# Designing a minibinder against chloroplast ribosomal protein L16

Arginine and lysine set a binder a double problem: each ends in a positive charge that is costly to take out of water, yet carries it on a flexible, partly hydrophobic stem. Such residues crowd this mostly helical site on the chloroplastic 50S ribosomal protein L16 from Magnoliopsida.

Target sequence: MCFGRYALQALEPAWITSRQIEAGRRAITRNVRRGGKIWVRIFPDKPVTVRPTETRMGSGKGSPEYWVAVVKPGRILYEMGGVAENIARKAISIAASKMPIRTQFIISG

Starting binder, 80 residues: SRRELLEELISIVREALREGGVNLEDLDEIADIAYDTGSERVASAAERVDDAYFLIEDEEAIRRALEELLEAAERVLRQQ

The two are predicted to dock like this:
Amino acid sequence: MCFGRYALQALEPAWITSRQIEAGRRAITRNVRRGGKIWVRIFPDKPVTVRPTETRMGSGKGSPEYWVAVVKPGRILYEMGGVAENIARKAISIAASKMPIRTQFIISG
Amino acid sequence: SRRELLEELISIVREALREGGVNLEDLDEIADIAYDTGSERVASAAERVDDAYFLIEDEEAIRRALEELLEAAERVLRQQ
């Protein structure tokens, strides 16, 4: 952890989509309000091409349909601070529900 | 002014249902107002709208989530 007192940590490997990341960010932002700060520690830098209708290769590959962050166990997904622990736990709990893998809440110190 | 927040939320949700969906600005406003009401029922319903929009990505799922949010808000308003 580099920035905040509280974090959400991945426990499993995954490709986490940009939409999942945004859903989690929104959940945290709503719960920390004006007083808190959030850091999103992953970025969806990997493009994924989705084949239309599951057909085999045609005359070319499709454009990227969505983007993912490649995550390994132990990767910090979000950090947050400037709020009480009970607020952080609620915010992180909701953000965890947006993730496709098991995660855990961790506290620095 | 919980009553006022609920009335505003209901208005926004009804308009979204009439228009056949939500954009990101409406979604932000819905979530903010829902949380400001202090009702866990309403806040939970608003979270399901976010889930339908970002995770399910299906117009029918979004419509259903908006309808559930409307019902939750109306129920809490009647209890005021």
């Amino acid at each position: 952890m580099c920035f905040g007192r509280y974090a959400l940590q991945a426990l499993e490997p995954a490709w986490i989509t940009s939409r999942q990341i945004e859903a989690g960010r929104r959940a945290i932002t709503r719960n920390v309000r004006r007083g808190g700060k959030i850091w999103v520690r992953i970025f969806p830098d990997k493009p994924v091409t989705v084949r239309p209708t599951e057909t085999r290769m045609g005359s070319g590959k499709g454009s990227p349909e969505y983007w993912v962050a490649v995550v390994k166990p132990g990767r910090i997904l979000y950090e947050m601070g400037g709020v009480a622990e009970n607020i952080a736990r609620k915010a992180i709990s909701i953000a965890a529900s947006k993730m496709p893998i098991r995660t855990q809440f961790i506290i620095s110190g | 002014s919980r009553r006022e927040l609920l009335e505003e939320l209901i208005s926004i949700v009804r308009e979204a249902l009439r228009e056949g969906g939500v954009n990101l600005e409406d979604l932000d406003e819905i979530a903010d107002i829902a949380y400001d009401t202090g009702s866990e029922r309403v806040a939970s319903a608003a979270e399901r709208v976010d889930d339908a929009y970002f995770l399910i990505e299906d117009e029918e799922a979004i419509r259903r989530a908006l309808e559930e949010l409307l019902e939750a808000a109306e129920r809490v308003l009647r209890q005021q």

All structures and outcomes here are computed predictions, with no experiment behind them. Each variant is made from the best design so far and compared with it. Mutations are always in the binder.

## Asp50Gln, Asp51Gln and Phe54Trp

On helix 3, Asp50 forms salt bridges with target Arg26 and Arg30, and Asp51 with target Lys98. Phe54 lies against target Glu22, Ala23 and Arg26, and its backbone hydrogen-bonds to Arg19. The result is a large predicted loss. The variant cannot be placed reliably, so lost charge and added bulk both remain possible causes.

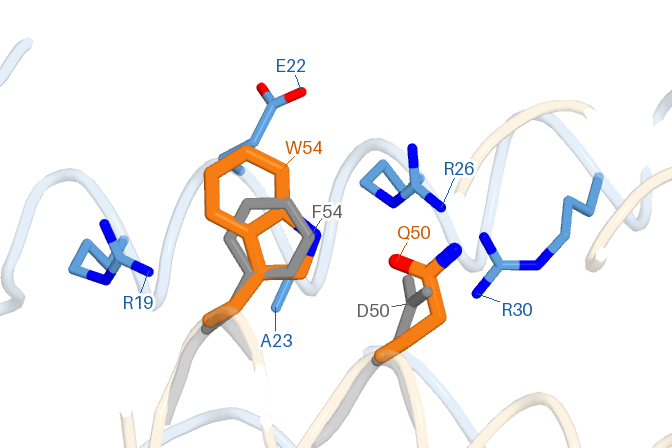
Phe54Trp and Asp50Gln laid onto the earlier pose near target Arg19, Glu22, Ala23, Arg26 and Arg30, with old side chains gray, new ones orange and target residues blue. Only one of the repeated predictions is pictured each time, with dashes for its possible hydrogen bonds; the description keeps to bonds found in a majority of the models.

## Leu27Phe and Tyr53Arg

Leu27 on helix 2 touches target Arg26, while the backbone of Tyr53 on helix 3 hydrogen-bonds to target Arg19. This variant ranks far lower. Its binding geometry is uncertain; the new arginine may be repelled by the site, or the phenylalanine may fit poorly.

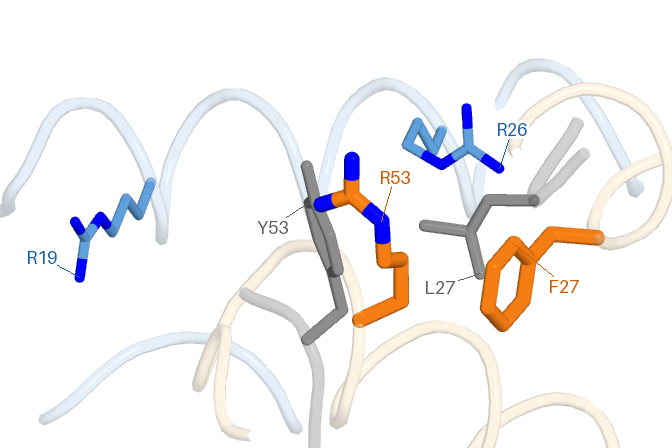
Leu27Phe and Tyr53Arg with target Arg19 and Arg26.

## Leu27Val and Phe54Glu

Both original residues rest against target Arg26, and Phe54 also covers target Glu22 and Ala23. Predicted affinity falls sharply. No dependable complex emerges, but both mutations remove hydrophobic surface, and glutamate could be repelled by target Glu22.

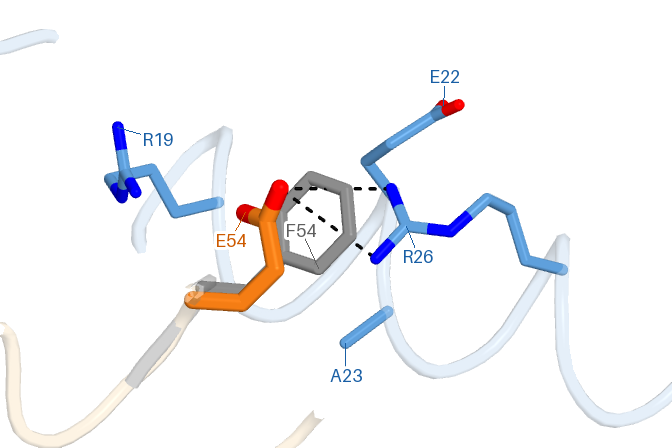
Phe54Glu with target Arg19, Glu22, Ala23 and Arg26.

## Ala43Asp

Ala43 on helix 3 has no lasting contact with the target. The mutation is predicted to be tolerated, ranking about level, and is not kept. Asp43 pairs with target Arg30, and some packing appears elsewhere. However, binder Ala31 and Tyr35 leave Arg30, and binder Glu40 loses its salt bridge to target Lys90, so the changes may cancel.

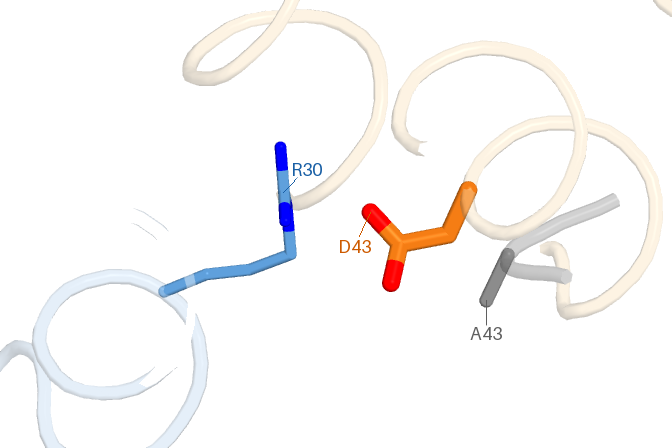
Ala43Asp with target Arg30.

## Glu40Leu, Asp51Asn and Tyr53Phe

On helix 3, Glu40 and Asp51 pair with target Lys90 and Lys98 respectively, and the Tyr53 backbone bonds to target Arg19. The variant is expected to be a weaker binder. Leu40 makes no regular contact, Asn51 holds Lys98 by a hydrogen bond, and Phe53 keeps the backbone bond. The lost salt bridges are a likely cause, though no mutation is isolated.

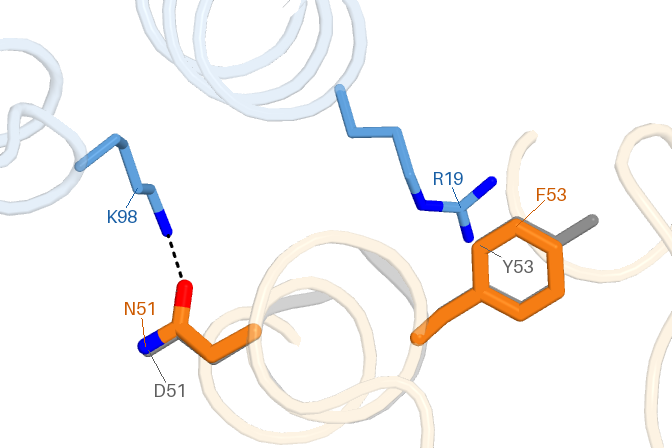
Asp51Asn and Tyr53Phe with target Arg19 and Lys98.

## Tyr35Ile and Asp51Glu

Tyr35 on helix 2 leans on target Arg30, and Asp51 pairs with target Lys98. Together the mutations give a predicted loss. Charge is conserved, which points toward side-chain shape or reach, but the complex is too uncertain to show a cause.

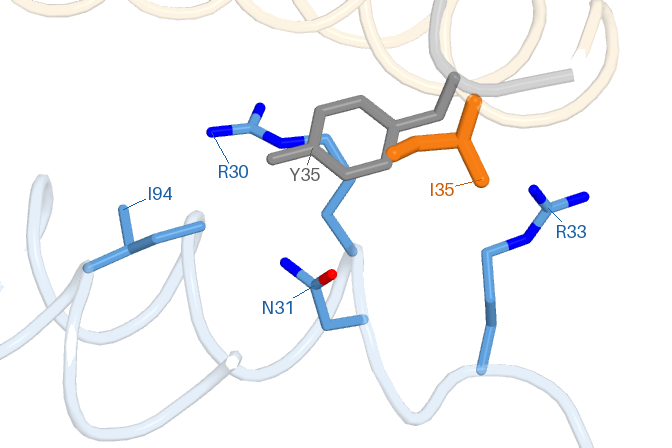
Tyr35Ile with target Arg30, Asn31, Arg33 and Ile94.

## Tyr35His and Leu55Ile

Tyr35 touches target Arg30, while Leu55 on helix 3 meets target Gln20 and Lys98. The variant ranks lower. His35 stays against Arg30 and adds a hydrogen bond to its backbone, but Ile55 reaches only Gln20. Lost packing against Lys98 may outweigh the new bond.

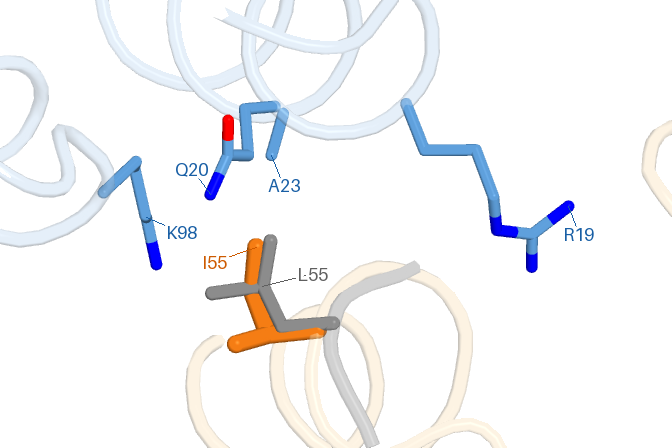
Leu55Ile with target Arg19, Gln20, Ala23 and Lys98.

## Tyr35Gln, Glu40Asp and Glu47Asp

Tyr35 contacts target Arg30, and Glu40 pairs with target Lys90. Glu47 on helix 3 bridges target Arg30 and Lys98 and touches Ile94. Predicted affinity rises, and this variant replaces the starting binder as the best design so far. Gln35 still meets Arg30, and the aspartates keep the salt bridges, although the Ile94 contact disappears. Shorter acids may give up less freedom on binding, but the credit belongs to the set.

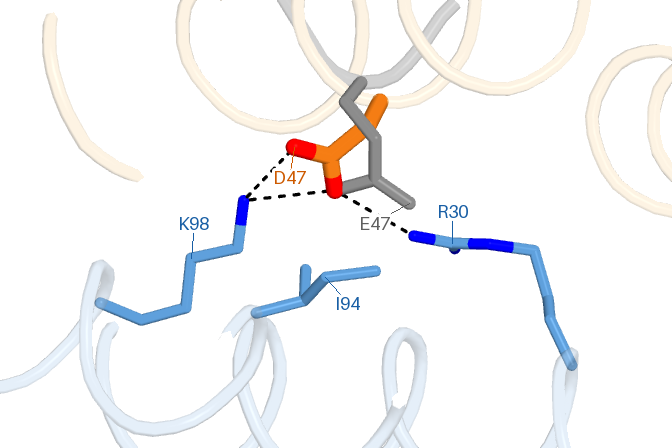
Glu47Asp with target Arg30, Ile94 and Lys98.

## Tyr53Trp and Glu59Asp

Tyr53 bonds to target Arg19 through its backbone, and Glu59 on helix 4 has no regular target partner. The pair is predicted to be damaging. Trp53 keeps the bond and adds packing against Arg19, while Asp59 remains unengaged, so the contacts do not explain the loss.

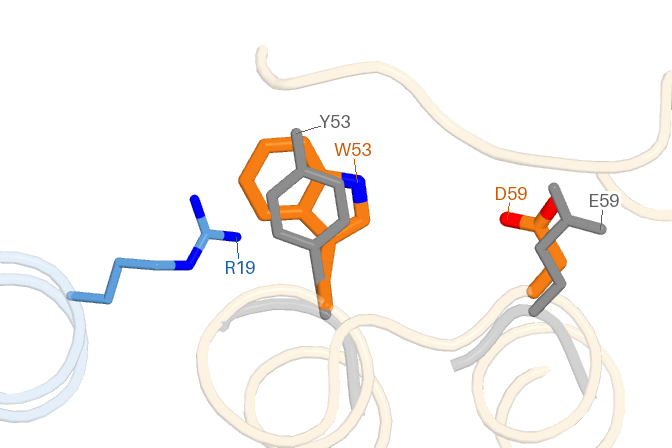
Tyr53Trp and Glu59Asp with target Arg19.

## Thr37Val and Gly38Asp

Thr37 ends helix 2 and Gly38 lies in the following loop, neither consistently touching the target. The variant ranks higher, and both mutations are carried forward. Asp38 forms a salt bridge with target Arg33, while Val37 stays out of contact. Binder Phe54 gains packing against target Arg19, and binder Ala31 and Gln35 release target Arg30. The new charge pair plausibly helps, though valine may contribute indirectly.

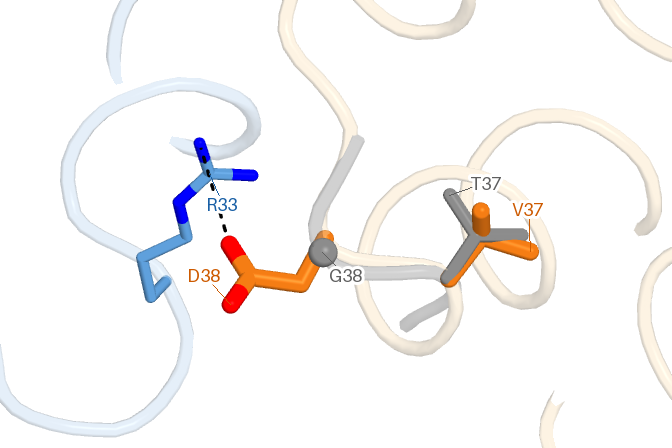
Gly38Asp and Thr37Val with target Arg33, the old binder laid onto the new pose.

## Asp47Glu

Asp47 lies against target Arg30 and forms salt bridges with it and with Lys98. Restoring glutamate brings a predicted loss. Glu47 keeps the packing and the Lys98 bridge but no longer pairs with Arg30. Glutamate reaches both partners in the starting binder, so the shorter acid's apparently better fit may depend on its surroundings.

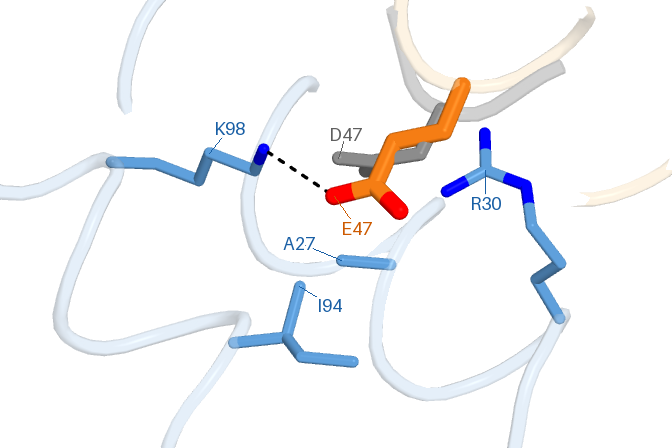
Asp47Glu with target Ala27, Arg30, Ile94 and Lys98.

## Leu55Phe

Leu55 now sits among target Gln20, Ala23 and Lys98. With phenylalanine there, the design is expected to be a much weaker binder. Its position on the target is unresolved; the rigid ring is probably too large for a space that suits leucine.

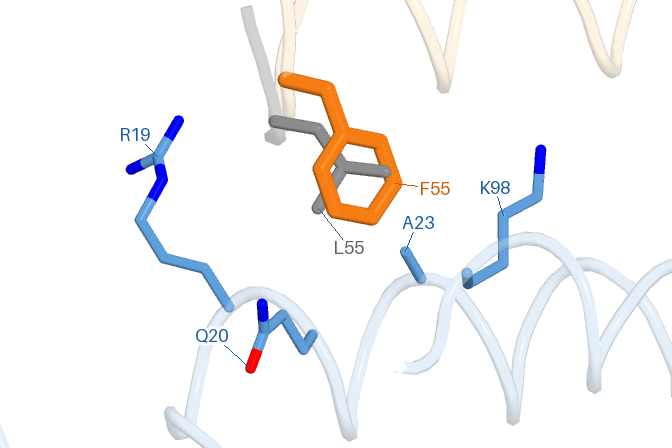
Leu55Phe with target Arg19, Gln20, Ala23 and Lys98.

## Asp51Leu

Asp51 both rests against target Lys98 and pairs with its charge. This mutation alone is predicted to be severely damaging. No trustworthy arrangement is found, and leucine cannot form the salt bridge. Every variant replacing Asp51 ranks lower, consistent with a need for a short acid here.

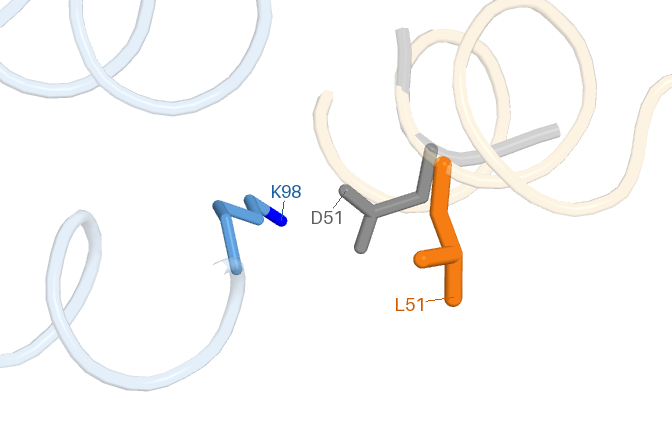
Asp51Leu with target Lys98.

## Asn23Thr and Asp47Glu

Binder Asn23 is a loop residue without a stable target contact, whereas Asp47 bridges target Arg30 and Lys98. Predicted affinity falls. Thr23 adds no contact, Glu47 again lacks the Arg30 bridge, and binder Asp38 loses its bridge to target Arg33. Since Asp47Glu alone ranks lower, it may be enough to explain this result.

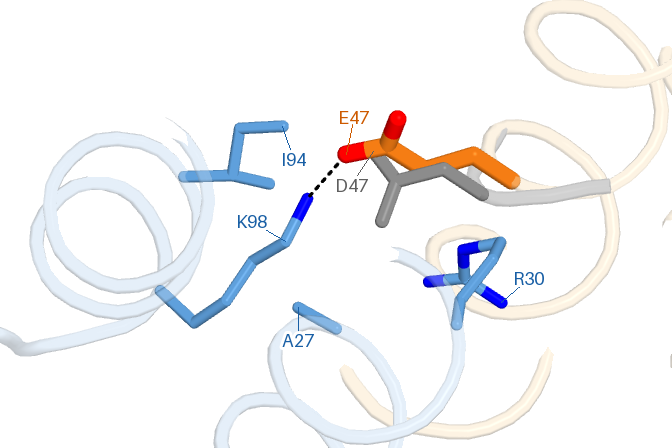
Asp47Glu with target Ala27, Arg30, Ile94 and Lys98.

## Asp36Ala and Glu57Asp

Asp36 on helix 2 now pairs with target Arg34. Glu57, in the loop after helix 3, lies along target Arg19 and forms a salt bridge with it. The variant ranks far lower. Ala36 loses its partner, and Asp57 keeps the bridge without the packing. Either loss could matter, so shortening an acid cannot be assumed to help.

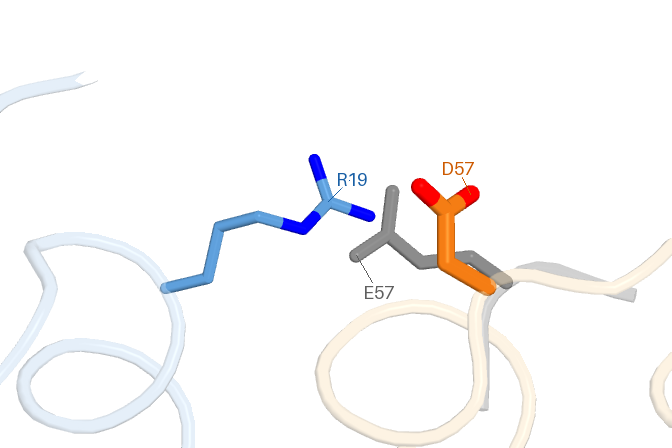
Glu57Asp with target Arg19.

## Ala43Asp in a different background

In the best design so far, Ala43 touches target Arg30. The mutation is predicted to be advantageous and is kept. Asp43 retains that contact and adds a salt bridge to target Arg33, while binder Gln35 gains packing against target Arg34. The same mutation is about neutral in the starting binder, which suggests that the intervening mutations let this charge be used better.

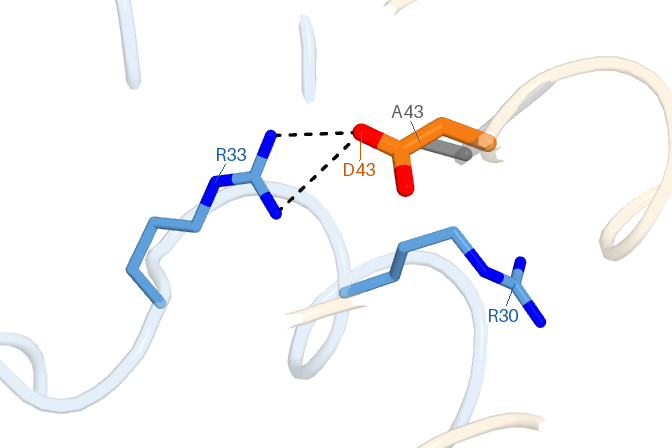
Ala43Asp with target Arg30 and Arg33.

## The final design

The best design overall carries Tyr35Gln, Thr37Val, Gly38Asp, Glu40Asp, Ala43Asp and Glu47Asp. It ranks far higher than the starting binder, and its interface is predicted with confidence.

Final sequence: SRRELLEELISIVREALREGGVNLEDLDEIADIAQDVDSDRVDSAADRVDDAYFLIEDEEAIRRALEELLEAAERVLRQQ

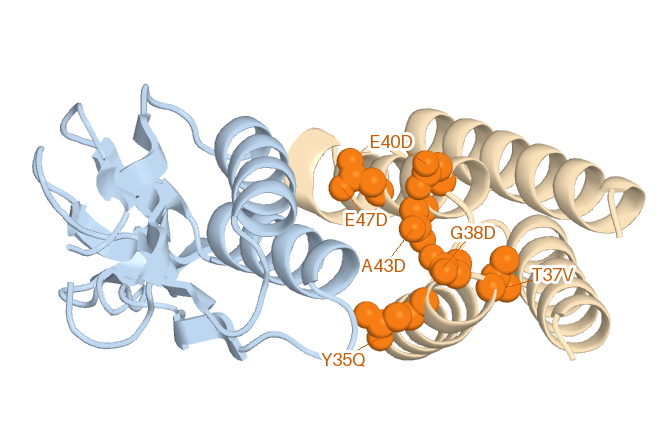
The whole final complex, with the target pale blue, the binder pale orange and side chains that differ from the start as orange spheres.

## What this target wants from a binder

The predictions favor well-placed acids around a small hydrophobic patch. On binder helix 3, Asp47, Asp50 and Asp51 together engage target Arg26, Arg30 and Lys98, and single mutations support aspartate at 47 and 51. Binder Asp38 and Asp43 share target Arg33. Binder Asp28, Asp36 and Glu57 pair with target Arg26, Arg34 and Arg19 respectively, although none is tested alone.

Binder Phe54 and Leu55 supply the patch, covering the target helix between Arg19 and Arg26, while the backbone at binder positions 53 and 54 holds Arg19. Leucine is the favored shape at 55; the evidence for keeping binder Phe54 and Leu27 comes only from combined mutations.

The predictions argue against neutralizing the interface acids, lengthening the acid at 47, or placing an aromatic ring at 55. Less directly, they disfavor enlarging or charging position 54 and bringing a positive side chain near target Arg19.